Side-chain replacements in a minibinder against Cas2

The target was the CRISPR-associated protein Cas2 from Alphaproteobacteria.

Target sequence: MAYFMINYDLEKSKDYQKLITELERLGAAKAALSSWFVELDNTTSEVRDHLSGFVDDDDILIVTAFITKPRYTRMKTPGHNWLNDRFN

Starting binder sequence: GPSVREQIAEIWAAYQALLRRAGFAGNIRVPVPKTPARLREQLEAHERFLEGKLEEHRDDPEMAAKIREMLAMVRRMLRLVERL

Folding the sequences together gives this model.
């Protein structure tokens, strides 16, 4: 089991609802406009490979595994709660 | 007999296998959530996902039957979560 931060940058006017719907299905929590946290029992490469099927070839998708609590100035409420549930 | 947690874990494993066979999960493995609140949230997300898939496949009786089977598993786990 590992924690991942998912960051994306989709080309303007593209429909990114496919990626968002999948992140929601996986129980991910929105941390910022284009950043989510998720807990999965996978390698970083497996997560990247899976999520790449929900974006286009010219879209940016970054998957980062982390162990220590991220530090932040501001965060969307779902991401804030997700972190506090796991690091408190 | 098995505890409520053991019953949920068993259904969760079977559900994940069926989801993968239907081609809906790829190689993703979502761990069994540790708290009842997290588990309920994930199960509700899976229920919404499957309801969308059922509508998408309304003209495919074989796939619709598989999706209904998966929905029944998710809904059974939702009922069991209420006992935690």
């Amino acid at each position: 089991m590992a924690y991942f931060m998912i960051n994306y940058d989709l080309e303007k006017s593209k429909d990114y609802q496919k990626l968002i719907t999948e992140l929601e299905r996986l129980g991910a929590a929105k941390a910022a406009l284009s950043s989510w946290f998720v807990e999965l029992d996978n390698t970083t490469s497996e997560v990247r490979d899976h999520l790449s099927g929900f974006v286009d070839d010219d879209d940016i998708l970054i998957v980062t595994a982390f162990i220590t609590k991220p530090r932040y100035t501001r965060m969307k409420t779902p991401g804030h709660n997700w972190l506090n549930d796991r690091f408190n | 007999g098995p505890s409520v947690r053991e019953q949920i874990a068993e259904i969760w494993a079977a559900y994940q296998a069926l989801l993968r066979r239907a081609g809906f999960a790829g190689n993703i493995r979502v761990p069994v959530p540790k708290t009842p609140a997290r588990l309920r949230e994930q199960l509700e997300a899976h229920e919404r996902f499957l309801e969308g898939k059922l509508e998408e496949h309304r003209d495919d009786p074989e796939m619709a039957a598989k999706i209904r089977e998966m929905l029944a598993m998710v809904r059974r786990m939702l009922r069991l979560v209420e006992r935690l």

Every structure and binding outcome here came from computation, and none was measured in an experiment.

The first candidate combined A25E and F49Y, and against the starting design it was computed to be negative for binding. Binder Ala25, in a loop, had grazed target Arg25 and His50, while Phe49 in the binder's second helix had rested against target Arg25. The candidate could not be placed reliably on the target, so neither replacement could be singled out. The starting design remained the reference, meaning the best design so far and the base for the next candidate.

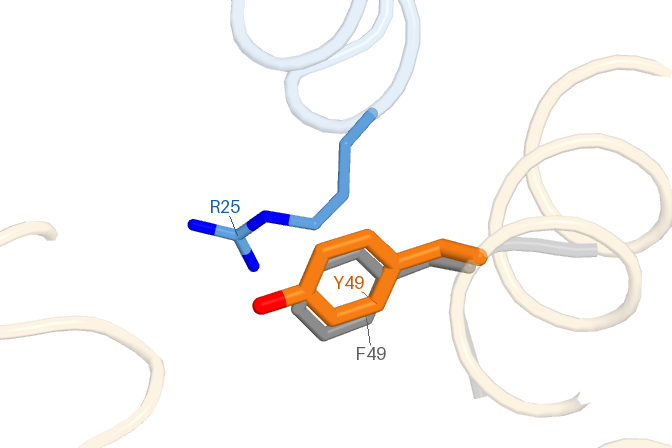
F49Y beside target Arg25, with the old side chain in gray, the new one in orange and the target in blue. Dashes in these pictures mark polar contacts in a single prediction; the text goes by what most predictions agree on, which may be fewer bonds.

Following A25T, V30I and F49W, the binder was predicted to bind more strongly. Binder Thr25 made a hydrogen bond to target Arg25, which an alanine side chain cannot do. In the same loop, Ile30 leaned on target Leu26 where valine had met Leu40, and binder Trp49 kept an aromatic ring against target Arg25. This comparison could not divide the credit, and all three replacements were carried forward.

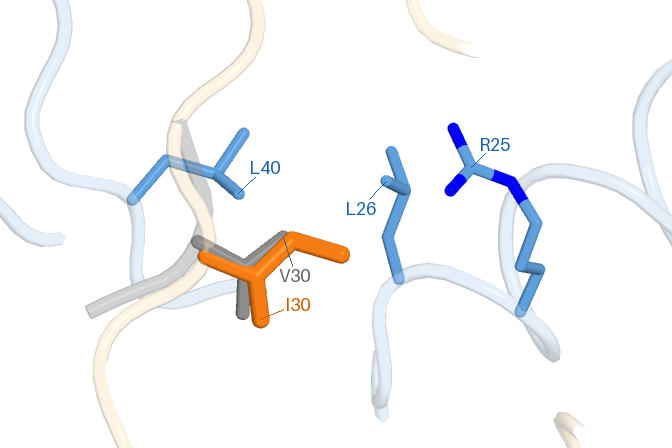
V30I with target Arg25, Leu26 and Leu40.

H46N in the binder's second helix produced tighter predicted binding than the reference. Histidine and asparagine both hydrogen bonded to the backbone of target Arg25, but binder Trp49 now also reached target Thr21. The smaller amide may have kept the bond while letting the helix settle more comfortably. Asn46 was retained.

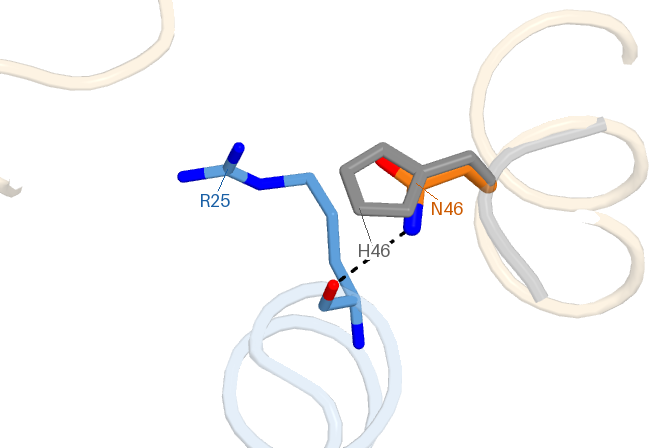
H46N beside target Arg25.

Computed against the new reference, T25A was negative for binding. The binder loop traded its hydrogen bond to target Arg25 for glancing contact with target Arg25 and His50. This isolated one of the three earlier replacements and suggested that the threonine hydroxyl was useful in itself, so Thr25 stayed.

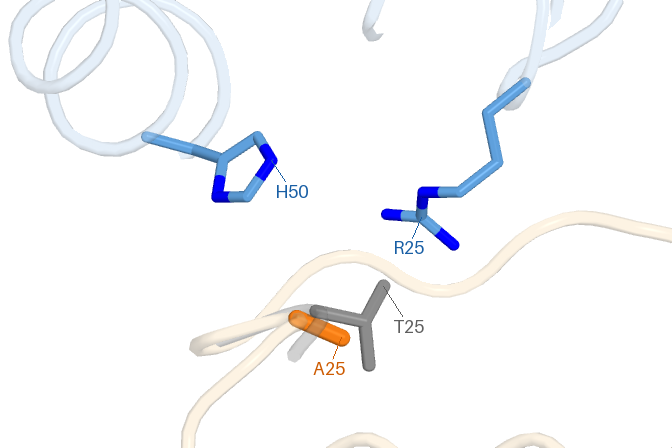
T25A with target Arg25 and His50.

Following R29E in the loop, the binder was expected to bind more weakly. Like arginine, glutamate lay against target Asp41 and used its backbone to hydrogen bond with target Asn42 and the backbone of Asp41. However, it brought a negative charge close to that aspartate, and repulsion was a likely cost. The reference was unchanged.

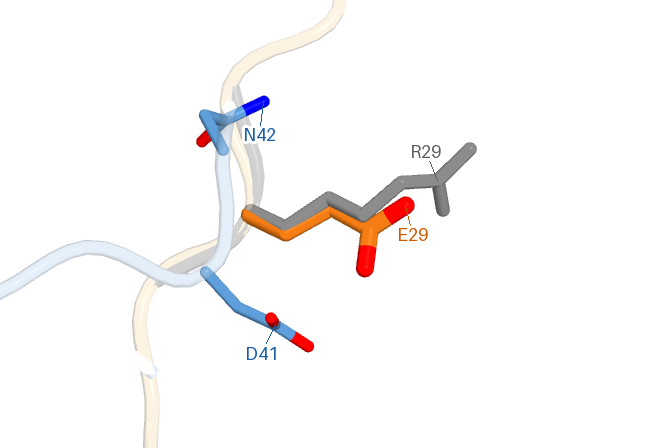
R29E with target Asp41 and Asn42.

R29K together with I30V produced tighter modelled binding than the reference. Binder Lys29 preserved the positive charge, the contact with target Asp41 and both backbone hydrogen bonds. Binder Ile30 had touched target Leu26 and Leu40 in the reference, whereas the restored valine touched only Leu40. These contacts did not explain the gain or show which replacement supplied it. Both were adopted.

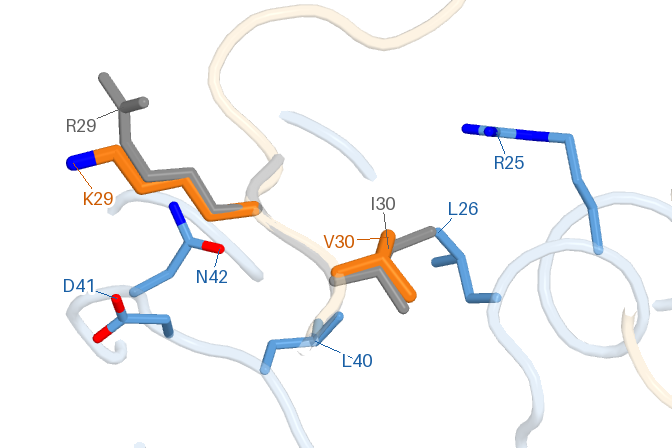
R29K and I30V with target Arg25, Leu26, Leu40, Asp41 and Asn42.

T25A was computed again on this updated reference and came out negative for binding. As before, the hydrogen bond to target Arg25 disappeared, and alanine only brushed target Arg25 and His50. The preference for threonine therefore held with two versions of the neighboring loop sequence, and binder Thr25 was kept.

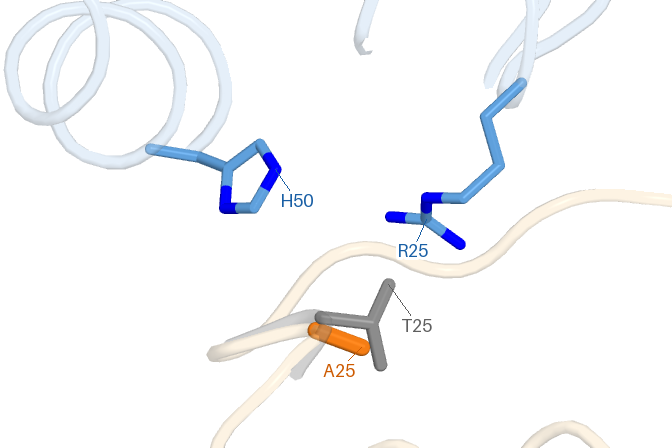
T25A near target Arg25 and His50.

Following L19M in its first helix, the binder was predicted to bind about as strongly as before. Leucine had scarcely reached target Arg25, while the longer, more flexible methionine settled against it. The added contact brought no clear benefit, and the reference kept Leu19.

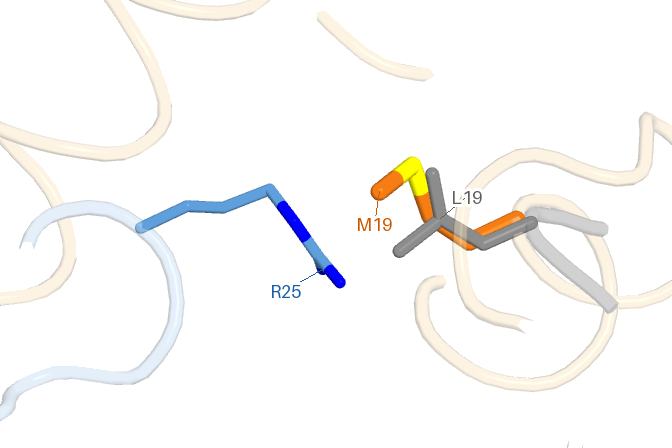
L19M beside target Arg25.

I28Y with W49E produced far looser predicted binding than the reference. Ile28 in the binder loop had nestled against target Leu40, Val47 and His50, and binder Trp49 against target Thr21 and Arg25. No dependable bound arrangement emerged for the candidate. Tyrosine may have been too bulky for that largely nonpolar patch, or glutamate a poor substitute for a broad ring, even beside an arginine. Neither replacement was kept.

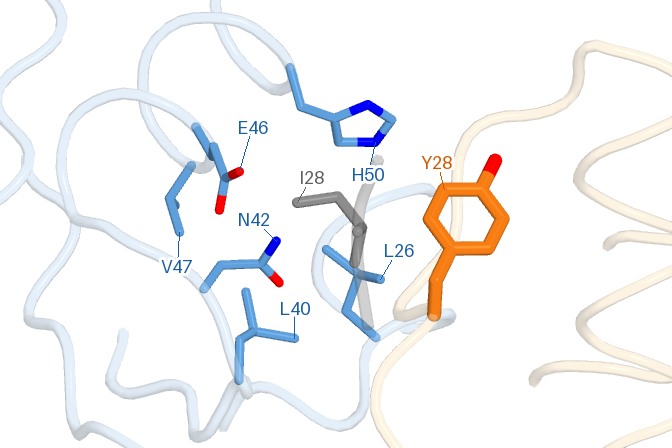
I28Y, laid onto the earlier design's pose, with target Leu26, Leu40, Asn42, Glu46, Val47 and His50.

Computed against the reference, L50A in the binder's second helix was positive for binding. Neither leucine nor alanine made lasting contact with the target, although binder Arg38, further along the helix, gained contact with target Arg86. The effect was presumably indirect, perhaps a small change in how the helix sat. This candidate became the reference.

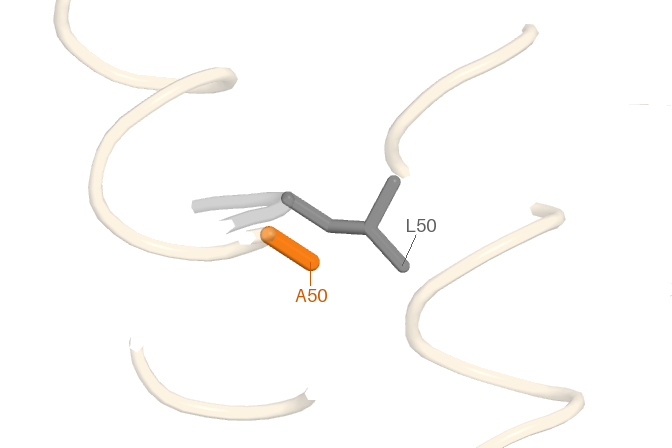
L50A, with no target residue close enough to be drawn.

Following N46D, the binder was predicted to bind far more weakly. Binder Asn46 had hydrogen bonded to the backbone of target Arg25, whereas aspartate hardly met that residue. Asparagine can donate a hydrogen bond to a backbone carbonyl, as histidine can, but a charged aspartate cannot, which probably explained the difference.

The losses spread beyond that position. Binder Thr25 lost its bond to target Arg25, binder Gln42 its bond to the backbone of target Leu26, and binder Arg38 its packing against target Arg86. Asn46 stayed.

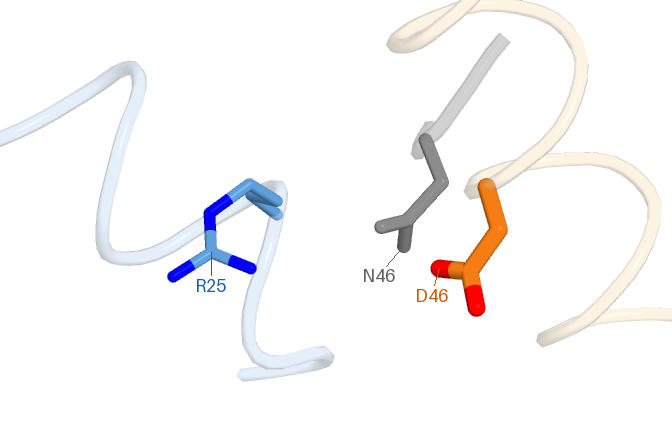
N46D beside target Arg25.

I28V, K29M and R38H together produced much looser computed binding, and the model found no trustworthy placement for the candidate. In the reference, binder Ile28 had rested on target Leu40 and His50, and binder Lys29 had run alongside target Asp41 and Asn42. Binder Arg38 had formed a salt bridge with target Asp85 and a hydrogen bond to its backbone, while lying against the like-charged Arg86. The candidate shortened a nonpolar side chain and gave up two positive charges near aspartates, any of which could have mattered. It was discarded.

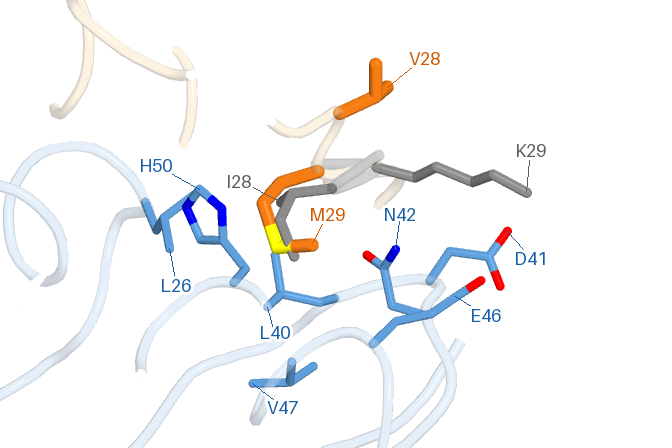
K29M and I28V with target Leu26, Leu40, Asp41, Asn42, Glu46, Val47 and His50.

Computed against the reference, N27K in the binder loop was flat for binding. Both residues hydrogen bonded to target Asn42 through their own backbone, which plausibly left the side chain free to vary. The reference kept Asn27.

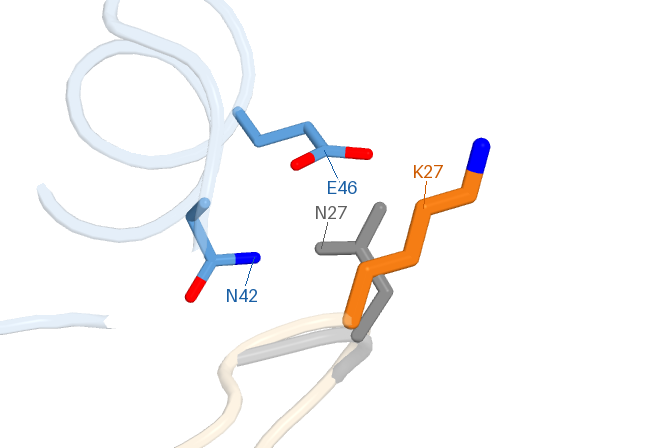
N27K with target Asn42 and Glu46.

Following K29L, the binder was expected to bind much more weakly. Binder Lys29 had lain against target Asp41, with backbone bonds to that residue and target Asn42, but the leucine version could not be positioned with any certainty. Here the side chain mattered even though the hydrogen bonds came from the backbone. Charge alone seemed an incomplete explanation, since glutamate had cost less on an earlier reference. The site may favor a long, polar side chain, preferably a positive one. Lys29 remained.

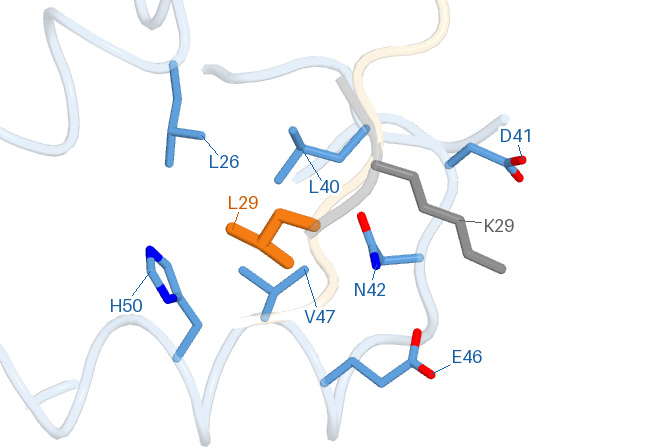
K29L with target Leu26, Leu40, Asp41, Asn42, Glu46, Val47 and His50.

I28M with Q42R produced far looser predicted binding than the reference. Binder Met28 kept the contacts with target Leu40 and His50 and added Leu26, Asn42, Glu46 and Val47. In the binder's second helix, Arg42 lay against target Leu26 and Gly27 but lacked glutamine's hydrogen bond to the Leu26 backbone. Elsewhere, binder Trp49 regained target Thr21, and binder Arg38 stopped packing against target Arg86.

The missing hydrogen bond or a poorer fit of methionine could have been responsible. Touching more of the target did not make a better design, and both replacements were dropped.

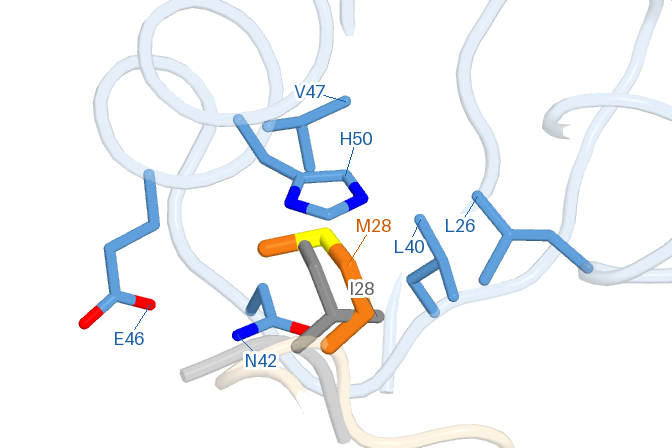
I28M with target Leu26, Leu40, Asn42, Glu46, Val47 and His50.

Computed against the reference, R38I with W49F was strongly negative for binding. Binder Ile38 still touched target Asp85 but offered neither the salt bridge nor the hydrogen bond, and the contact with target Arg86 was gone. Binder Phe49 rested on target Arg25 as tryptophan had. The lost polar contacts seemed the likelier cause, though the smaller ring could have contributed. The reference stood.

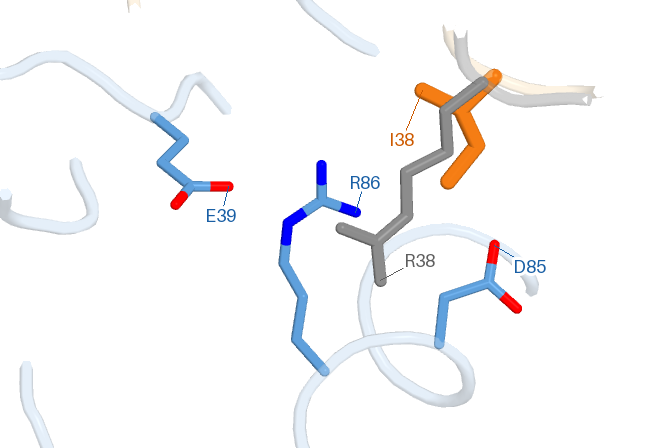
R38I with target Glu39, Asp85 and Arg86.

The best design overall was the candidate that introduced L50A. It carried A25T, R29K, H46N, F49W and L50A, had a confidently modelled interface, and was predicted to bind far better than the starting design.

Final binder sequence: GPSVREQIAEIWAAYQALLRRAGFTGNIKVPVPKTPARLREQLEANERWAEGKLEEHRDDPEMAAKIREMLAMVRRMLRLVERL

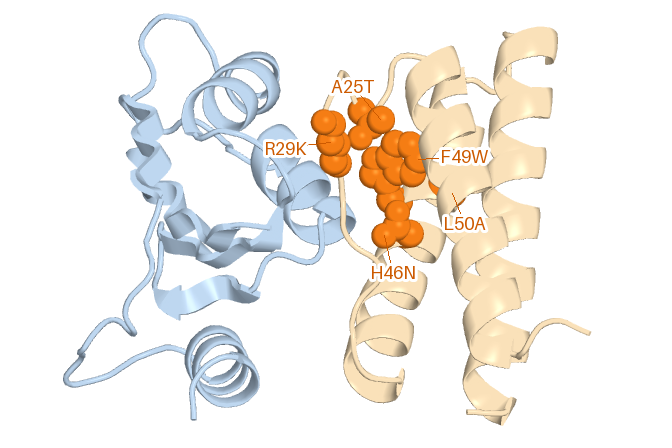
The whole final complex, with the target in pale blue, the binder in pale orange and side chains that differ from the start as orange spheres.

The predictions favored a binder that met Cas2 with its loop and second helix. In the loop, they favored threonine at position 25 to hydrogen bond with target Arg25, and a long, positive side chain at 29 beside target Asp41. Binder Ile28 covered target Leu40 and His50, and binder Pro31 lay along target Glu39, Leu40 and Asp41. Backbone hydrogen bonds tied binder Phe24 to target Arg25, binder Asn27 to target Asn42, and binder Lys29 to target Asp41 and Asn42.

On the binder's second helix, the clearest preferences were a compact hydrogen bond donor, Asn46, facing the backbone of target Arg25, and alanine over leucine at position 50, outside the direct contacts. The best design also used Arg38 against target Asp85, Gln42 against the backbone of target Leu26, and the aromatic Trp49 against target Arg25. Those three binder positions, like 28, were only changed alongside others, so their individual requirements were less certain.

The predictions argued against alanine at binder position 25, glutamate or leucine at 29, and aspartate at 46. They also disfavored every combination that replaced binder Ile28, Arg38 or Gln42, and gave no clear reward for methionine at 19 or lysine at 27.